Designing a nanobody against a DUF3768 protein

The target is a DUF3768 domain-containing protein from uncultured Tateyamaria sp. Its site combines strands with neighbouring helices and loops, and the binder is a 126-residue nanobody. All structures and outcomes here are computed, not measured.

Target sequence: MPDKATQIIQDANDRFRRGEPGILGQIVLTLGIAGTLEETGGAPLDVIAIVQAFDTFTEDDGPYGTHEFGSFQFAGEACFWKIDLYDNRLECGSPEATDLSKTTRVLTIMLASEY

Starting nanobody: QVQLVESGGGLVQAGGSLRLSCAVSGRTSRVLQMGWFRQAPGKEREFVAGIGTSSGKTYVADSAKGRFTISRDNAKNSVYLQMDSLKPEDTALYYCAASLFYIIGLKISENFVDYWGQGTQVTVSS

The two are predicted to dock like this:
Amino acid sequence: MPDKATQIIQDANDRFRRGEPGILGQIVLTLGIAGTLEETGGAPLDVIAIVQAFDTFTEDDGPYGTHEFGSFQFAGEACFWKIDLYDNRLECGSPEATDLSKTTRVLTIMLASEY
Amino acid sequence: QVQLVESGGGLVQAGGSLRLSCAVSGRTSRVLQMGWFRQAPGKEREFVAGIGTSSGKTYVADSAKGRFTISRDNAKNSVYLQMDSLKPEDTALYYCAASLFYIIGLKISENFVDYWGQGTQVTVSS
């Protein structure tokens, strides 16, 4: 059973991934994702929408229950998304992961081959 | 593997204009975003403007919005910062920056900058 800190982090990760306001962070796409979008005539929102709708968490997607990683398919390619929690200067890990005011998230969307 | 060379800095009176250029060479096909940062004496380096290298979409920081314009010329592998209505507060060392990531919103955080230029000085006299 996840403890309270894990549940707080999981909730913030889910809310950020789903695009809810009030959670500090950025979304970044790798070269592989950018290339796939160009080849298919797609836009960044196309892949972001799939990640926003993601709800199939398993033990293989992350051992700590924080909903910080997931695998999915996009345009026939195996892909990953990952959330990293940083301090607000993006210099090192968050000093307190349960404190939204001290934490800035980075959601990275990538090809599995880029991981 | 990517080299950035800035030019166009100099001394200008308040209210004047300058155009900064950044020549990009090397393995440029992997660069997904470019931008400009600046660092005034005694201050931290700050983001000024960003541009997507494929899309051409731009973002300009609030301090420069309406006065500065970022653009690119893919044939010349160059990115430009047109600076109009310059103020003494714009005095800084201006850096060209390149990222191998596409950052949604086009505001580049420093930890996503993979390559920096050496900077060009802009001095705005009152």
């Amino acid at each position: 059973m996840p403890d309270k800190a894990t549940q707080i982090i999981q909730d913030a990760n889910d809310r950020f991934r789903r695009g809810e306001p009030g959670i500090l962070g950025q979304i970044v796409l790798t070269l592989g994702i950018a290339g796939t979008l160009e080849e298919t005539g797609g836009a960044p929102l196309d892949v972001i929408a799939i990640v926003q709708a993601f709800d199939t968490f398993t033990e293989d997607d992350g051992p700590y229950g924080t909903h910080e990683f997931g695998s999915f398919q996009f345009a026939g390619e195996a892909c990953f998304w990952k959330i990293d929690l940083y301090d607000n200067r993006l210099e090192c890990g968050s000093p307190e992961a349960t404190d939204l005011s001290k934490t800035t998230r980075v959601l990275t969307i990538m090809l599995a081959s880029e991981y | 593997q990517v080299q950035l060379v800035e030019s166009g800095g100099g001394l200008v009176q308040a209210g004047g204009s300058l155009r900064l250029s950044c020549a990009v060479s090397g393995r440029t096909s992997r660069v997904l975003q470019m931008g400009w940062f600046r660092q005034a004496p005694g201050k931290e380096r700050e983001f000024v403007a960003g541009i997507g290298t494929s899309s051409g979409k731009t973002y300009v920081a609030d301090s420069a919005k309406g006065r500065f314009t970022i653009s690119r010329d893919n044939a010349k592998n160059s990115v430009y910062l047109q600076m109009d209505s310059l103020k003494p507060e714009d005095t800084a060392l201006y850096y060209c920056a390149a990222s191998l990531f596409y950052i949604i919103g086009l505001k580049i955080s420093e930890n996503f900058v993979d390559y920096w230029g050496q900077g060009t000085q802009v001095t705005v006299s009152s």

Numbering is sequential along each chain, with no antibody scheme. In the nanobody's CDR3 loop, Y102 and I104 form backbone-to-backbone hydrogen bonds with target L29 and I27, while F101, I103 and F112 gather around target V28. CDR1 meets target L31 and A34, and framework E44 forms a salt bridge with target R89. This design is the first baseline, meaning the best so far. Swaps always name binder residues.

Mutant 1. L32→Y/K107→Q/F112→M is predicted to bind far more weakly than the baseline. Beforehand, binder L32 rests against target L31 and A34, and binder F112 against target V28 and V106. The mutant cannot be placed reliably. Reshaping these hydrophobic contacts may spoil the fit, but no single swap can be blamed.

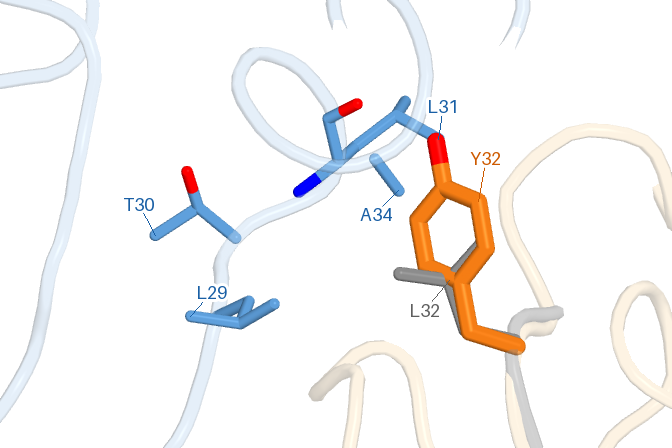
L32→Y overlaid on the earlier pose near target L31 and A34, with the old side chain gray, the new one orange and target residues blue. Throughout, dashed lines are the polar contacts of just the one model drawn; some don't hold up in repeat predictions, and the text doesn't count them.

Mutant 2. The predicted effect of F101→L/N111→R on binding is positive. Leucine keeps the phenylalanine's contacts with target V28 and T30. Arginine still touches target L90, as asparagine does, and also lies against target Y86 and hydrogen-bonds to it. Its longer reach plausibly helps, though the swaps are not separated. Both enter the baseline.

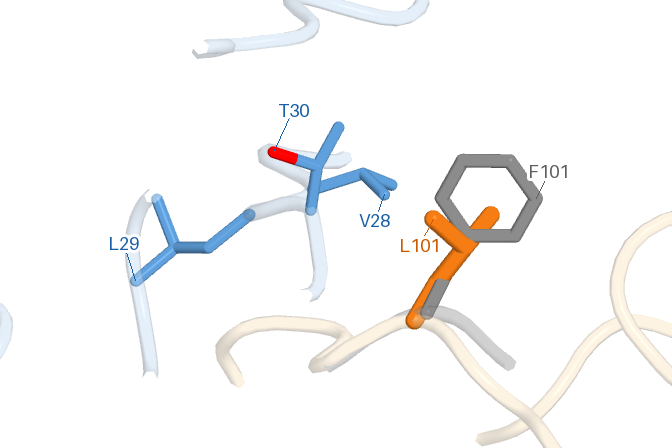
F101→L beside target V28, L29 and T30.

Mutant 3. Set against the baseline, I104→L/K107→R shows inferior modelled binding. The backbone hydrogen bonds to target I27 and Q26 survive. However, isoleucine touches target I27, L29 and I48, whereas leucine misses L29. Moving the side chain's branch point may loosen the fit in this hydrophobic patch.

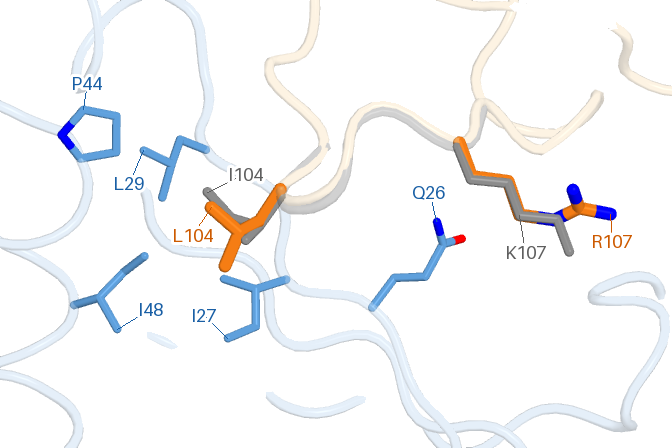
I104→L/K107→R with target Q26, I27, L29 and I48.

Mutant 4. With L100→H/Y102→M/I103→V, predicted recognition of the target is better. Methionine preserves tyrosine's backbone bond to target L29 and its packing against L29 and P44, while binder positions 100 and 103 only graze the target before and after. Binder F112 gains contact with target L90, and binder S109 loses its hydrogen bond to target Q26. These shifts do not clearly explain the gain. All three swaps carry forward.

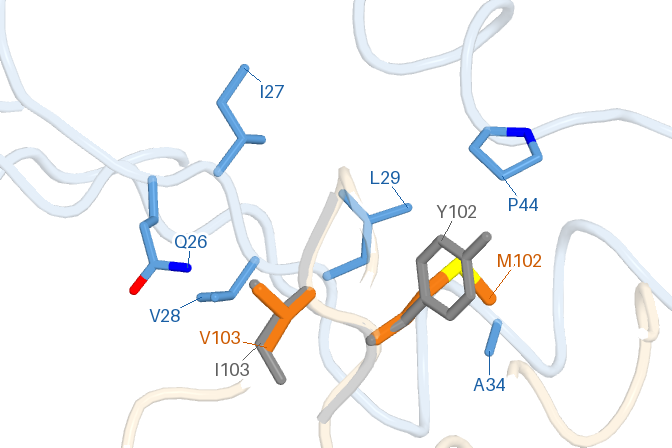
Y102→M/I103→V near target I27, V28, L29 and P44.

Mutant 5. Against the baseline, S54→Y/I104→L/E110→K is predicted to make a much poorer binder. Binder positions 54 and 110 have no lasting target contact in either form. Leucine again misses target L29, and binder M102 and F112 lose target P44 and L90 respectively, suggesting a wider loosening of CDR3.

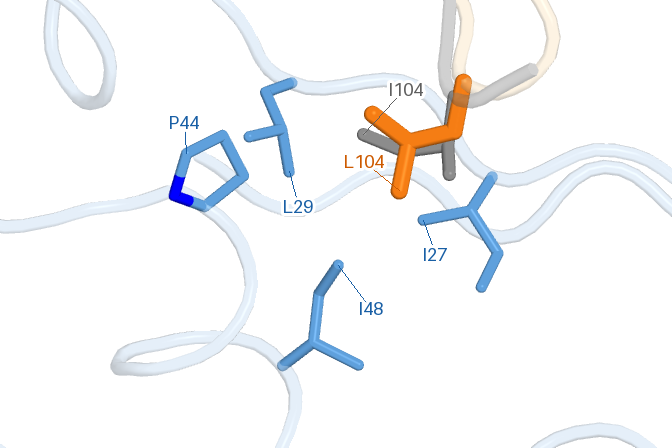
I104→L among target I27, L29, P44 and I48.

Mutant 6. I104→A/S109→D gives far weaker computed binding than the baseline. No dependable bound arrangement emerges. Alanine is probably too short to replace isoleucine against target I27, L29 and I48, although aspartate also brings a charge to where serine skims target Q26 and L90.

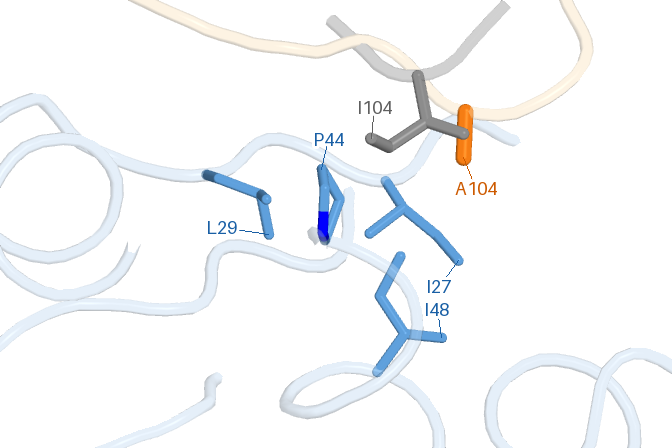
I104→A facing target I27, L29 and I48.

Mutant 7. The effect of M102→F/I104→D/K107→T on predicted binding is strongly negative. In the baseline, these positions hydrogen-bond through their backbones to target L29, I27 and Q26; the mutant's placement is uncertain. Burying aspartate in a hydrophobic patch is a likely cost, and the other swaps may add to it.

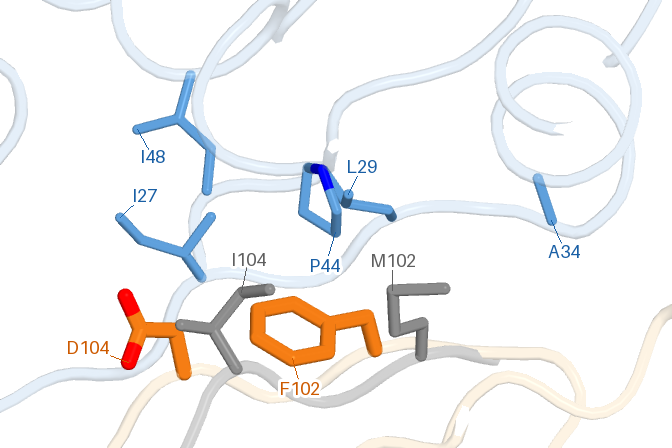
M102→F/I104→D with target I27, L29, P44 and I48.

Mutant 8. Compared with the baseline, I104→A/S109→R/F112→G has greatly inferior modelled binding. It finds no convincing pose. Alanine trims the side chain that meets target I27, L29 and I48, and glycine removes the ring covering target V28, L90 and V106, so lost hydrophobic packing is a reasonable explanation.

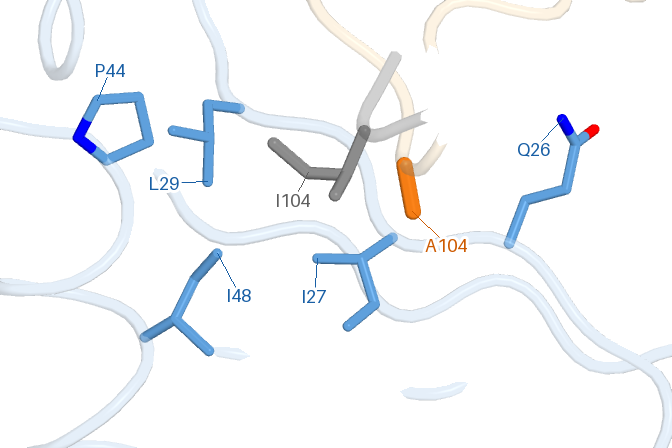
I104→A overlaid on the earlier pose, near target I27, L29 and I48.

Mutant 9. In the L32→R/F112→G mutant, recognition is predicted to be much poorer. Arginine puts a charge where leucine meets nonpolar target L31 and A34, and the ring over target V28 and V106 is gone again. Either change could explain why the complex cannot be modelled with confidence.

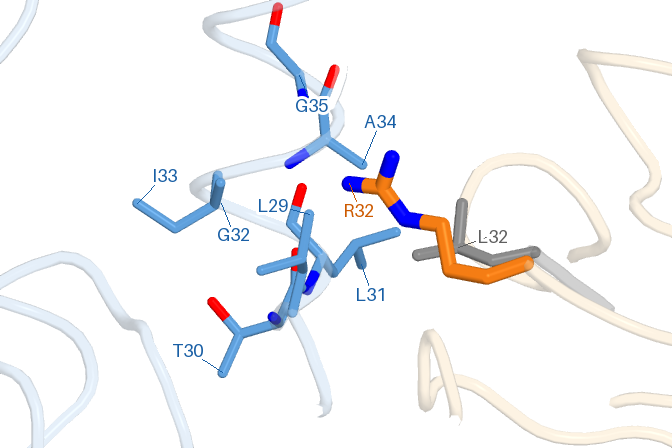
L32→R overlaid on the earlier pose, beside target L31 and A34.

Mutant 10. R30→T/S109→A is predicted to make a better binder than the baseline. Threonine keeps arginine's contact with target L31, and alanine, like serine, only brushes target Q26 and L90. Binder F112 loses target L90, and binder E44 now sits near the similarly charged target E91. Neither looks helpful, so the contacts leave the gain unexplained. Both swaps join the baseline.

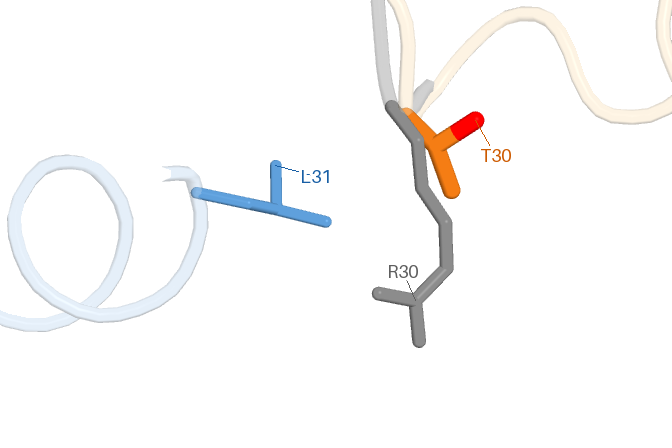
R30→T next to target L31.

Mutant 11. S54→Y/I104→L is far weaker than the baseline in computed binding. Tyrosine, like the serine it replaces, finds no stable partner. Leucine keeps the backbone bond to target I27 but loses target L29, and binder M102 parts from target P44, echoing mutant 5 without its charge reversal.

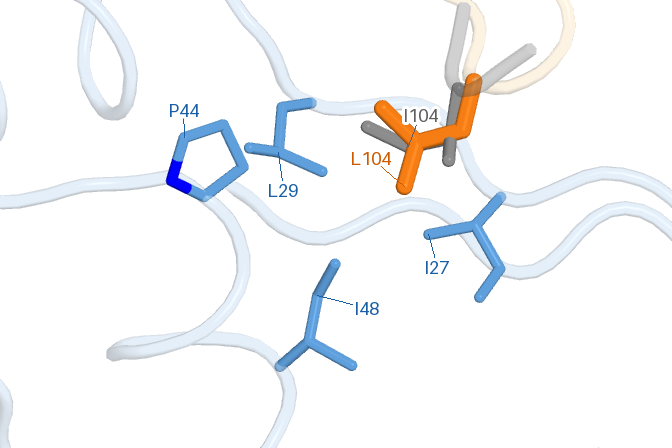
I104→L beside target I27, L29, P44 and I48.

Mutant 12. The expected effect of T30→S/M34→Y/F112→E on binding is sharply negative. No trustworthy pose results. Glutamate is probably a poor substitute for an aromatic ring against target V28 and V106. Still, serine trims the side chain touching target L31, and tyrosine could disturb the nanobody itself, since binder M34 has no regular target contact.

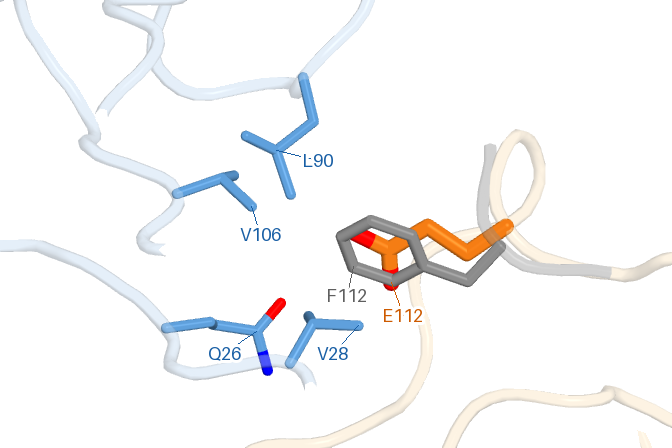
F112→E overlaid on the earlier pose, near target V28, L90 and V106.

Mutant 13. Set beside the baseline, L32→M/I104→L/R111→Y shows far inferior predicted binding. Methionine keeps target A34 but loses L31. Tyrosine rests on target L90, giving up arginine's packing on target Y86 and its hydrogen bonds to Y86 and the L90 backbone. Leucine retains target L29 this time, so losing that contact cannot explain every setback involving I104→L.

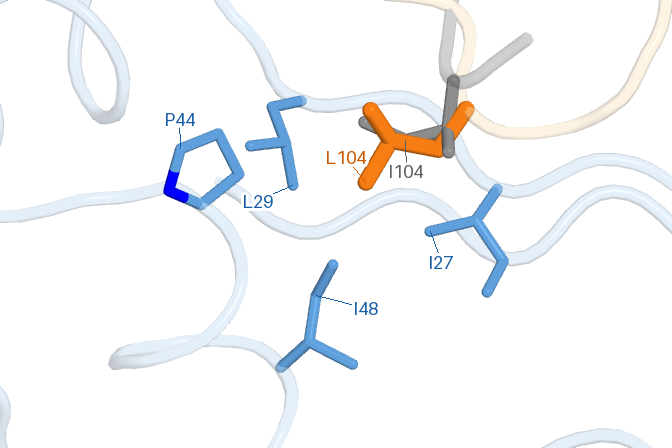
I104→L with target I27, L29 and I48.

Mutant 14. With I104→L/K107→R, now made on the updated baseline, modelled recognition is much poorer. As in mutant 3, the backbone bonds persist while leucine loses target L29. Binder M102 also loses target P44, and new packing between binder A109 and target L90 apparently fails to compensate.

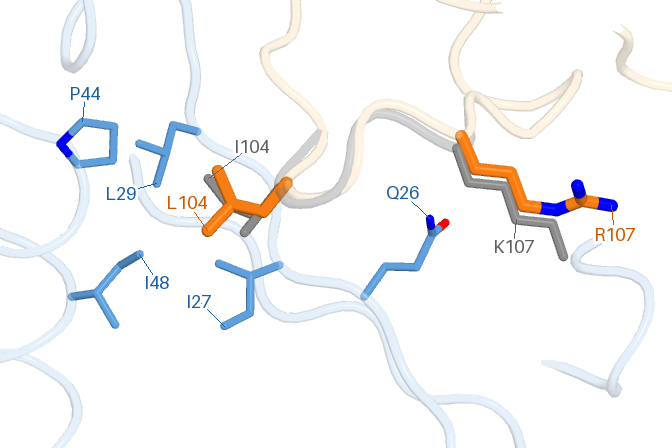
I104→L/K107→R near target Q26, I27, L29 and P44.

Mutant 15. Against the baseline, S54→Y/K107→R is predicted to leave a poorer binder. Unlike serine, tyrosine here lies against target L37 and E38 and hydrogen-bonds to the backbone of target L37 and G42. Arginine keeps the backbone bond to target Q26. The contacts do not explain the decline, a reminder that added contacts need not improve a design.

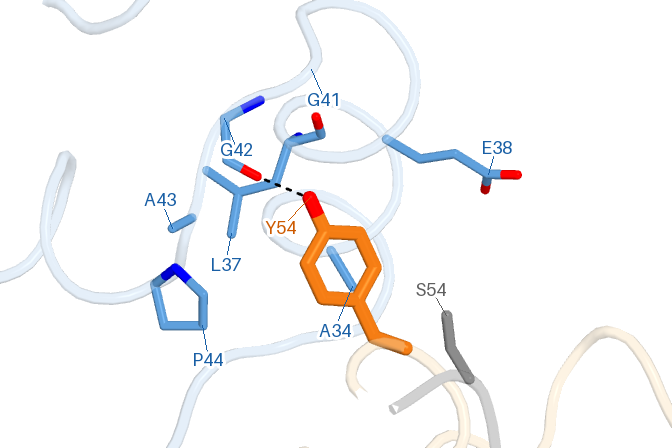
S54→Y beside target L37, E38 and G42.

The best design overall is mutant 10, which carries R30→T/L100→H/F101→L/Y102→M/I103→V/S109→A/N111→R. It is predicted to bind far better than the start, with a confidently modelled interface.

Final nanobody: QVQLVESGGGLVQAGGSLRLSCAVSGRTSTVLQMGWFRQAPGKEREFVAGIGTSSGKTYVADSAKGRFTISRDNAKNSVYLQMDSLKPEDTALYYCAASHLMVIGLKIAERFVDYWGQGTQVTVSS

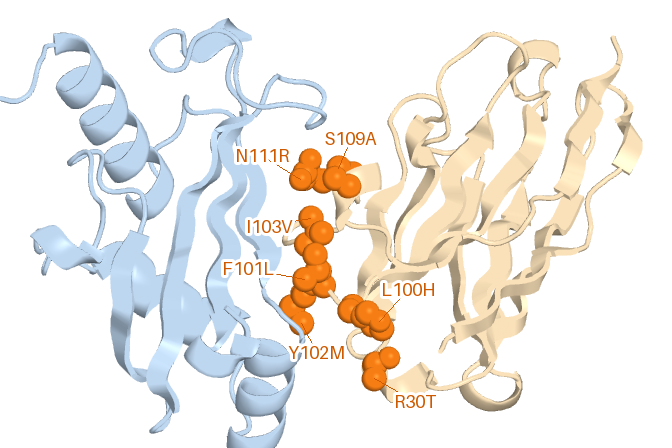
The final complex, with the target pale blue, the binder pale orange and side chains that differ from the start as orange spheres.

The predictions favor a CDR3 whose backbone at positions 102, 104 and 107 hydrogen-bonds along the target strand from Q26 to L29, with hydrophobic side chains fitted around it. Binder I104 covers target I27, L29 and I48; binder F112 covers target V28 and V106; and binder L101 and M102 extend the packing to target T30 and P44. At the edges, they favor leucine at binder position 32 against target L31 and A34, and a long hydrogen-bond donor, arginine, at 111 reaching target Y86 and L90. Binder E44 keeps its salt bridge to target R89, and small residues are accommodated at binder positions 30 and 109.

The predictions argue against shrinking or charging binder I104 and F112. Every mutant that alters binder L32, S54, I104, K107 or F112 fares worse, even with swaps as mild as I104→L or K107→R. Because swaps always come in groups, these preferences are inferences, but together they favor preserving the shape of the hydrophobic side chains as well as their chemistry.